# A minibinder against endolysin, substitution by substitution

The starting design is a 93-residue minibinder whose strands and loops lie against a largely loop-built surface of endolysin.

Target sequence: MKKNFGEYPPDLAVPLVIEHEGFRGKAYLCPAGVWTIGYGHTGGVHPDDQIDMENARQVLASDLQDVQNRLIEYLNVSVTSGQFIALMSLAFNVGVRAVSMSKLLRKLNEGDEEGAADEFLDWTKAGGKELAGLVKRRREEREYFLRGY

Starting binder: EKVFTAEDGIFTLYVKEEKEKEEDGSIDVDVGPGDSEDIDENSVIFPGVLVWDKEKKEWALRVFHRGKSYEFTNVKRSDDGKYLTAKPAKLKQ

In silico complex, binder last:
Amino acid sequence: MKKNFGEYPPDLAVPLVIEHEGFRGKAYLCPAGVWTIGYGHTGGVHPDDQIDMENARQVLASDLQDVQNRLIEYLNVSVTSGQFIALMSLAFNVGVRAVSMSKLLRKLNEGDEEGAADEFLDWTKAGGKELAGLVKRRREEREYFLRGY
Amino acid sequence: EKVFTAEDGIFTLYVKEEKEKEEDGSIDVDVGPGDSEDIDENSVIFPGVLVWDKEKKEWALRVFHRGKSYEFTNVKRSDDGKYLTAKPAKLKQ
Repeated sequence: MKKNFGEYPPDLAVPLVIEHEGFRGKAYLCPAGVWTIGYGHTGGVHPDDQIDMENARQVLASDLQDVQNRLIEYLNVSVTSGQFIALMSLAFNVGVRAVSMSKLLRKLNEGDEEGAADEFLDWTKAGGKELAGLVKRRREEREYFLRGY
Repeated sequence: EKVFTAEDGIFTLYVKEEKEKEEDGSIDVDVGPGDSEDIDENSVIFPGVLVWDKEKKEWALRVFHRGKSYEFTNVKRSDDGKYLTAKPAKLKQ
């Protein structure tokens, strides 16, 4: 069953994102010099901040709402819940701008769902190096995308 | 005073693990914030790679976080080998 991208609750993507984003209960400075906490949350984070998992999940849901709001304008087609979850997880990881300009999104908007699914497998490198954690995540995202729910 | 900060553009990183040199001369490393030697299940570890820059004749460090890479130059190692200091390069996209 397909719905408009904006009709899905952002909470649907939380389990997949948590599976691949590590939980950090104490604020840390990421390699870009940005204070980070929870499941990759930035903004308003101070050096001594702490957060428990339950609150981190709520913050993640709010961050995913922002991803959804920014990504929706680039979707020209309705999607399944599996496609929603996969796109949200990818955009949270690599950034909305990157997804908005991707071959993946173009193929999805053109109705080429199998081609779009395969494009997830092209997002496995950082700085020219293929990372095993990204390969695993992209494969799971592609699996969600193809299942349809 | 702070060990893992961006003050004056210099980062200090704790070396948790350093693997054998790869065939291309690079070295895979696991590094964390340089302000703690007490690594536990809540500690942040960044995977990275040390790469020899042939032009500048110095080591560069590339650190990976949340699917992005961050390049550091001017990499120096402490006498005990537990820490690296490095200067961030501009993010390459």

On one side, binder Phe11, Phe46, Val63, His65, Tyr70 and Phe72 gather around target Pro31, with Phe46 and His65 also reaching target Tyr28. On the other, binder Asp28, Arg62, Phe64 and Ser69 meet the target loop running from Lys125 to Leu131. Binder Arg66 forms a salt bridge with target Glu21 and hydrogen bonds with target Phe92 and Asn93.

Every structure here, and every gain or loss in binding, is a computational estimate rather than a measurement. Each mutant is made from, and compared with, the best design so far, called the parent.

## Around target Tyr28 and Pro31

The first mutant changes binder alanine 6 to methionine, phenylalanine 46 to valine and arginine 62 to valine. In the parent, Ala6 grazes target Leu29, Phe46 rests against target Tyr28 and Pro31, and Arg62 hydrogen bonds to the backbone of target Gly127. Following these substitutions, the binder is predicted to bind much more weakly, and the parent stays. The mutant cannot be placed reliably on the target. Valine offers neither a broad ring nor a side-chain hydrogen bond, so either loss could contribute.

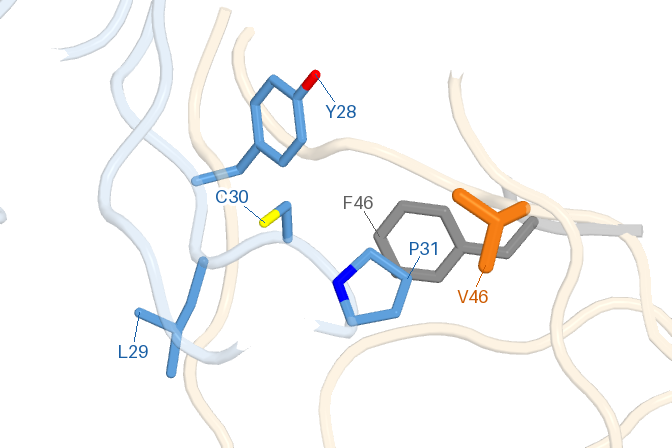
Phenylalanine 46 to valine, laid onto the parent's pose near target Tyr28 and Pro31, with the old side chain gray, the new one orange and target residues blue. In every panel, a dashed line is a polar contact in that particular model; the text follows the consensus of the predictions, so the two can differ.

The next mutant takes histidine 65 to valine, glycine 67 to tyrosine and serine 69 to asparagine. His65 hydrogen bonds to target Tyr28 and lies against that ring and Pro31. Gly67 sits loosely beside target Asn93, Lys125, Ala126 and Leu134, while Ser69 touches target Ala126 and bonds to the Gly127 backbone. The combination is computed to be strongly unfavorable for binding and is set aside. No dependable complex emerges; lost hydrogen bonds and a bulky ring crowding the binder loop are both plausible causes.

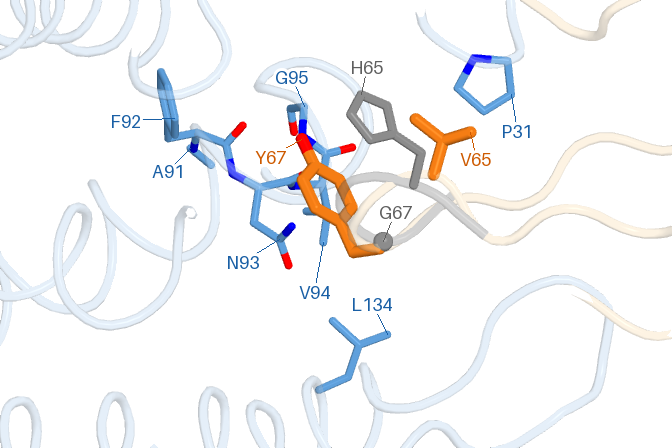
Glycine 67 to tyrosine and histidine 65 to valine, laid onto the parent's pose near target Pro31, Phe92, Asn93 and Leu134.

Phenylalanine 11 to tyrosine, phenylalanine 46 to glutamate and phenylalanine 72 to leucine come together. Each original ring touches target Pro31. Per the run, the set appears to compromise predicted binding severely, and it is dropped. The binding geometry is uncertain. Proline packs well against aromatic faces, so removing rings and adding a charge probably spoils its enclosure.

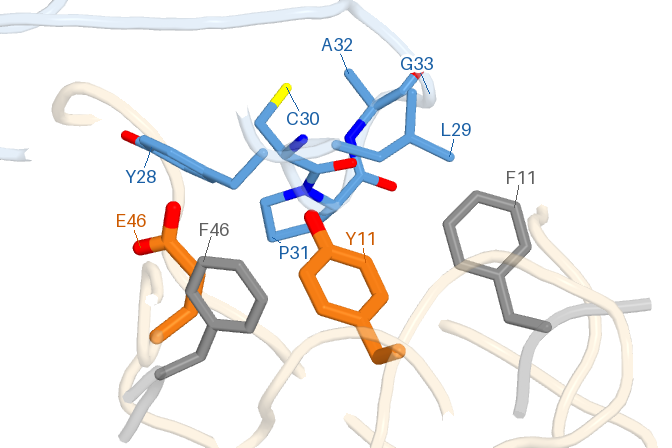
Phenylalanine 11 to tyrosine and phenylalanine 46 to glutamate, laid onto the parent's pose along target Tyr28 to Gly33.

Valine 44 to asparagine is paired with phenylalanine 72 to alanine. Val44 leans on target Arg24 and Tyr28, and Phe72 on target Pro31. With both substitutions, the binder is expected to hold the target far more weakly, so the parent remains. There is no trustworthy pose to inspect, but both changes remove nonpolar surface that likely helps cover this patch.

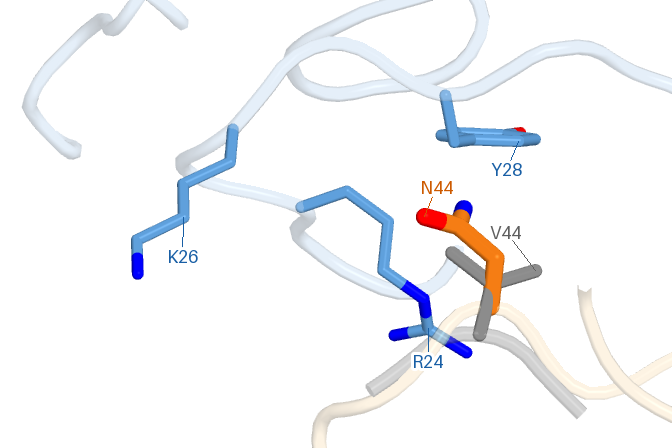
Valine 44 to asparagine, laid onto the parent's pose beside target Arg24, Lys26 and Tyr28.

Histidine 65 to phenylalanine is tried alone, replacing the ring that bonds to target Tyr28 and contacts Pro31. The substitution is favorable for predicted binding, and this mutant becomes the parent. Phe65 gives up the hydrogen bond and settles against target Cys30 and Pro31. A flat, nonpolar ring seems to suit that surface well enough to offset the loss.

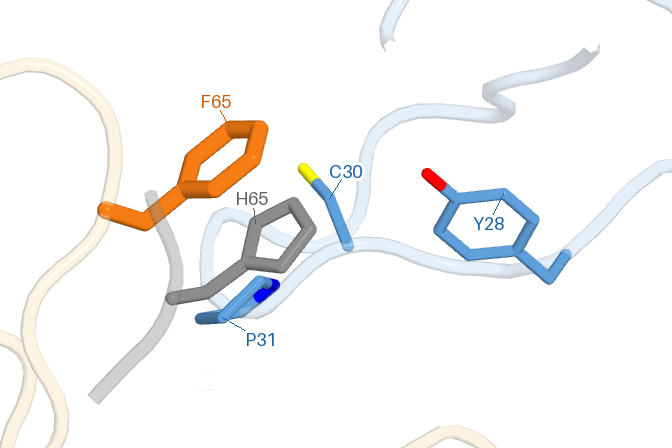
Histidine 65 to phenylalanine beside target Tyr28, Cys30 and Pro31.

Proline 33 to aspartate arrives with serine 43 to valine. In the new parent, Pro33 sits against target Tyr28 and Ser43 brushes target Phe23. In the calculation, the pair appears to weaken binding greatly, and it is not kept. The mutant finds no convincing placement. Exchanging a rigid, nonpolar proline for a carboxylate may disturb both packing and strand shape, though the valine could share the blame.

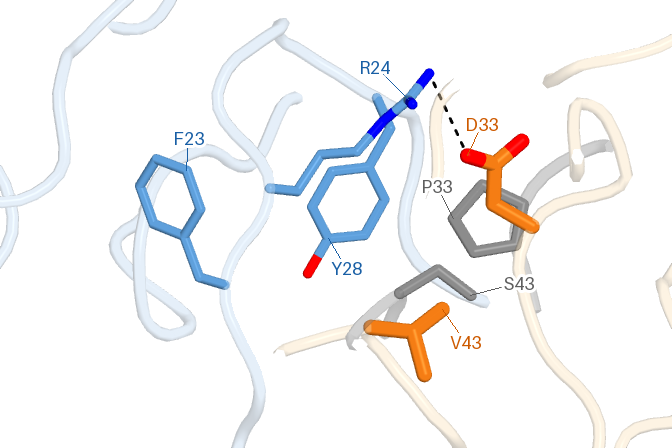
Serine 43 to valine and proline 33 to aspartate near target Phe23, Arg24 and Tyr28.

## The Lys125 to Leu131 loop and the Tyr28 strand of the target

Another mutant combines binder phenylalanine 4 to glutamate, arginine 62 to isoleucine and phenylalanine 65 to histidine. Phe4 covers target Leu29, Arg62 bonds to the target Gly127 backbone, and Phe65 contacts target Cys30 and Pro31. After these substitutions, modelled binding is much weaker, and the parent stands. The pose shifts: Glu4 lies against target Trp35, Ile62 only skims target Gly127, and His65 regains its bond to target Tyr28. Binder Asp35 loses a salt bridge with target Arg24, and binder Pro33 and Pro47 leave target Tyr28 and Leu131, respectively. Losing holds on both sides may be what lets the binder slide.

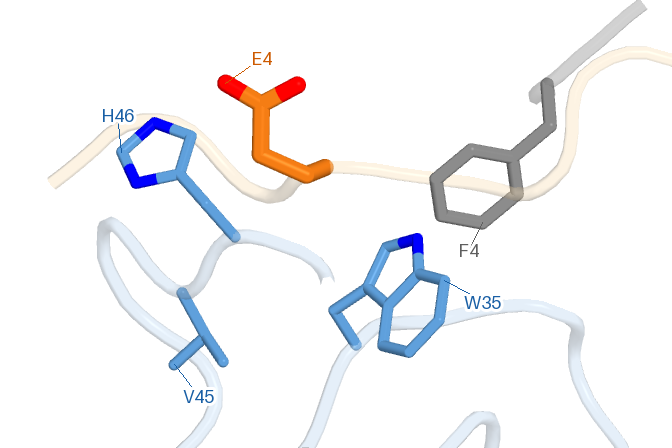
Phenylalanine 4 to glutamate, with the parent laid onto the new pose near target Trp35, Val45 and His46.

Serine 43 to alanine accompanies phenylalanine 64 to lysine. Ser43 is in marginal contact with target Phe23, while Phe64 lies on target Ala126 and Leu134. This pair is predicted to be unfavorable for binding and is discarded. Lys64 keeps those neighbors and adds a bond to the target Lys125 backbone, and binder Arg66 gains one to the target Phe92 backbone. However, binder Phe4 leaves target Leu29, and binder Ser69 loses its bond to target Gly127. Those losses, or a charge in nonpolar surroundings, may outweigh the new bonds.

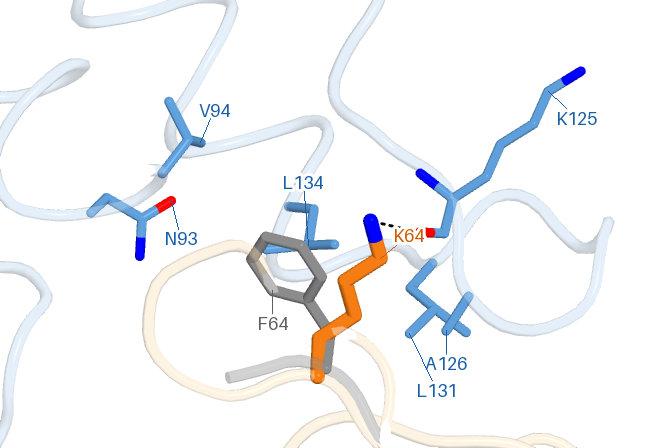
Phenylalanine 64 to lysine among target Asn93, Lys125, Ala126, Leu131 and Leu134.

Aspartate 24 to leucine alters a binder loop residue that scarcely reaches target Lys129. Per the run, this single substitution appears to cut predicted binding sharply, and the parent is retained. No reliable pose results, and so faint a contact does not explain so large an effect.

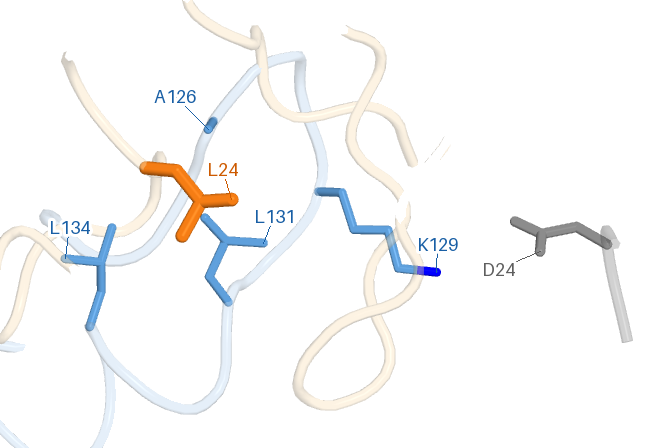
Aspartate 24 to leucine, laid onto the parent's pose near target Ala126, Lys129, Leu131 and Leu134.

Phenylalanine 46 to serine changes only the binder ring that spans target Tyr28 and Pro31. Following this substitution, the binder is predicted to bind far more weakly, and Phe46 stays. The mutant has no well-defined position on the target. A small hydroxyl side chain presumably cannot cover the two target rings, and here the effect belongs to this position alone.

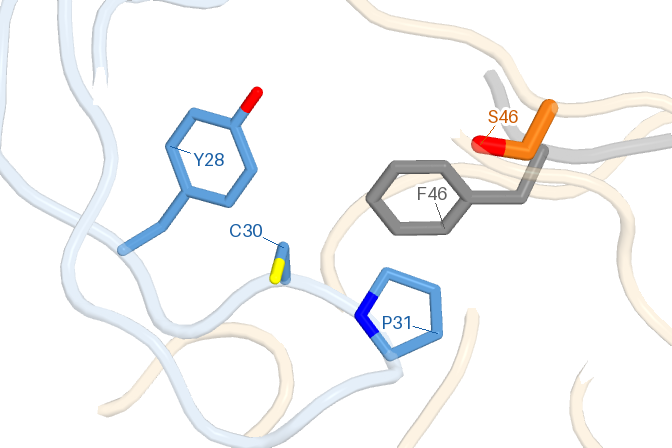
Phenylalanine 46 to serine beside target Tyr28, Cys30 and Pro31.

Binder aspartate 28 to glutamate is combined with phenylalanine 65 to histidine. Asp28 forms a salt bridge with target Lys129, and Phe65 rests on target Cys30 and Pro31. The pair is favorable for computed binding and gives the new parent. Glu28 trades the salt bridge for contact with target Leu131 and a hydrogen bond to the target Ala132 backbone. His65 stays on target Cys30 and Pro31, while binder Phe64 leaves target Ala126. This mutant differs from the start only by Glu28, which therefore accounts for its advantage over that design. The extra methylene probably lets the carboxylate reach the backbone where a target helix begins.

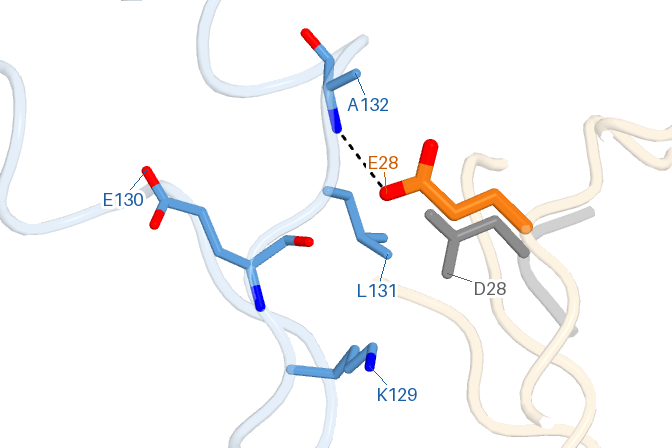
Aspartate 28 to glutamate beside target Lys129, Glu130, Leu131 and Ala132.

## The edge at target Phe23 and Arg24

Binder proline 33 to isoleucine, serine 36 to tryptophan and phenylalanine 46 to lysine form the next mutant. Pro33 now touches target Arg24 and Tyr28, Ser36 just reaches target Arg24, and Phe46 still spans target Tyr28 and Pro31. By the calculation, the set appears to compromise binding heavily, and it is left behind. The complex is too uncertain to read. Losing Phe46 could suffice, judging by the serine mutant, although the other changes may add to the cost.

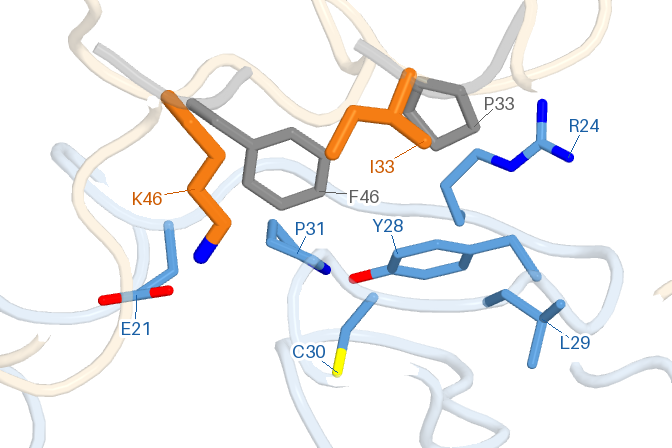
Proline 33 to isoleucine and phenylalanine 46 to lysine near target Arg24, Tyr28 and Pro31.

Lysine 19 to alanine comes with asparagine 42 to glutamate. Lys19 grazes target Ala132, and Asn42 shares a backbone-to-backbone hydrogen bond with target Phe23. With these substitutions, the binder is expected to bind more weakly, and the parent is unchanged. Ala19 makes no lasting contact, and Glu42 forms a salt bridge with target Arg24 in place of the backbone bond. An ion pair must compete with water and may be a poor exchange, but neither substitution is tested alone.

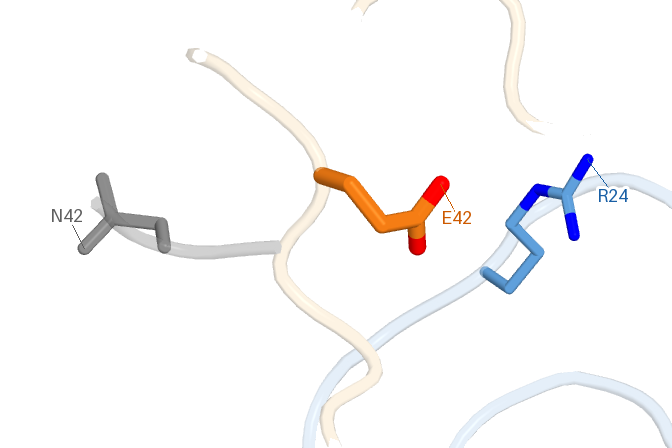
Asparagine 42 to glutamate, with the parent laid onto the new pose beside target Arg24.

## Between target Asn93 and Leu134

Binder phenylalanine 64 to valine is paired with arginine 66 to histidine. In this parent, Phe64 contacts target Asn93 and Leu134. Arg66 bonds to the target Gly40 backbone, lies along target Phe92 and Asn93, and pairs its backbone with that of Asn93. The combination is unfavorable for predicted binding and is not carried forward. Val64 touches target Ala126 and Leu134, but His66 makes only glancing contacts. Binder Ser26 picks up target Lys129, while binder Ser69 loses target Ala126 and Gly127. Histidine's shorter reach is a plausible contributor.

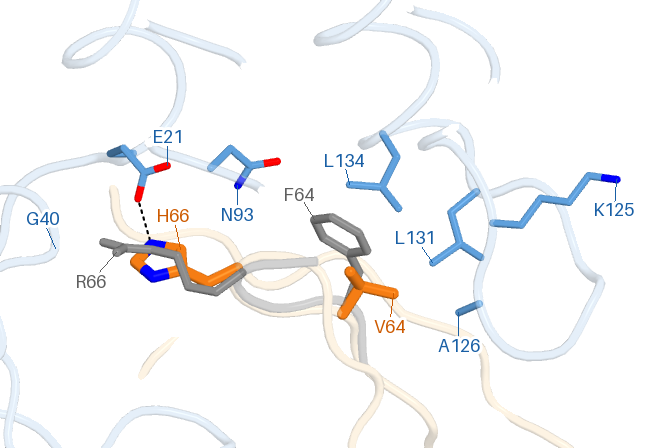
Phenylalanine 64 to valine and arginine 66 to histidine among target Glu21, Gly40, Asn93, Ala126 and Leu134.

Binder glycine 48 to alanine, phenylalanine 64 to alanine and lysine 92 to isoleucine are made together. Gly48 brushes target Leu131, Phe64 contacts target Asn93 and Leu134, and Lys92 has no consistent partner on the target. Following these substitutions, the binder is predicted to bind more strongly and becomes the parent. Ala64 sits against target Ala126, while Ala48 and Ile92 only skim target Leu131 and Gly127, respectively. A small side chain at binder position 64 may let the target loop settle closer, or the other changes may steady the binder's strands. The contacts do not decide between these readings.

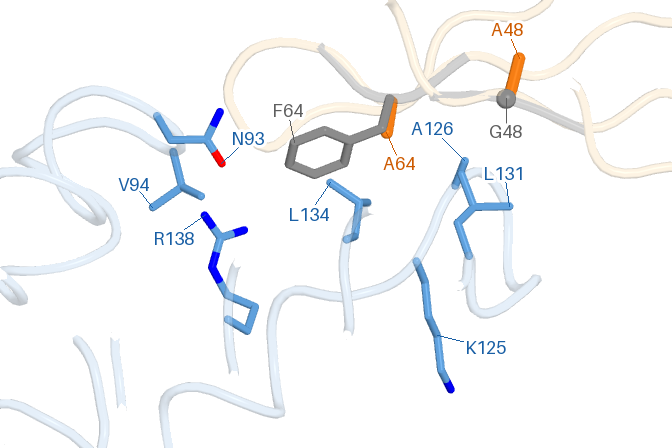
Phenylalanine 64 to alanine and glycine 48 to alanine near target Asn93, Ala126, Leu131 and Leu134.

## The whole interface

This last mutant is the best design overall, with predicted binding far better than the start and a confidently modelled interface. It carries aspartate 28 to glutamate, glycine 48 to alanine, phenylalanine 64 to alanine and lysine 92 to isoleucine.

Final binder: EKVFTAEDGIFTLYVKEEKEKEEDGSIEVDVGPGDSEDIDENSVIFPAVLVWDKEKKEWALRVAHRGKSYEFTNVKRSDDGKYLTAKPAKLIQ

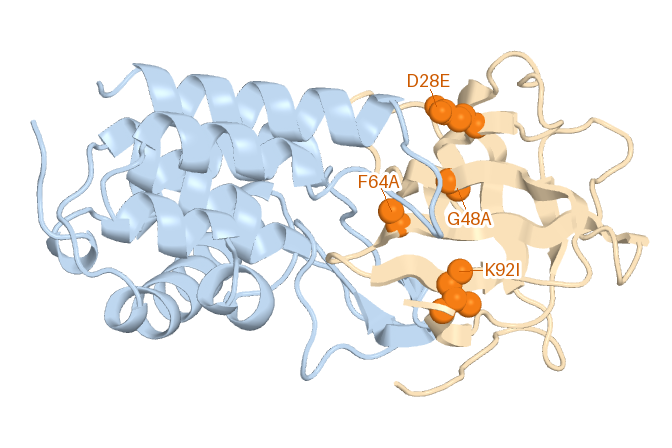
The final complex, with the target pale blue, the binder pale orange and side chains that differ from the start as orange spheres.

The predictions favor an aromatic, largely nonpolar cover for target Tyr28, Leu29 and Pro31. Binder Phe46 has the clearest support, while the case for Phe4, Phe11, Pro33, Val44 and Phe72 rests on contacts and combined substitutions. Binder position 65 accommodates a flat ring, either histidine or phenylalanine.

Elsewhere they favor hydrogen bonds to the target backbone: binder Glu28 to target Ala132, binder Arg62 and Ser69 to target Gly127, and binder Arg66 to target Gly40. The backbones of binder Asn42 and Gly67 pair with target Phe23 and Asn93, respectively. Alanine suits binder position 64, at least alongside Ala48 and Ile92.

They disfavor replacing binder Phe46 with a small or charged residue, and replacing binder Asp24 with leucine. Mutants that shorten binder Arg62 or Arg66, enlarge Gly67 or put lysine at position 64 also fare worse, though always in company with other changes. A new salt bridge or hydrogen bond does not ensure better predicted binding when existing contacts are lost along the way.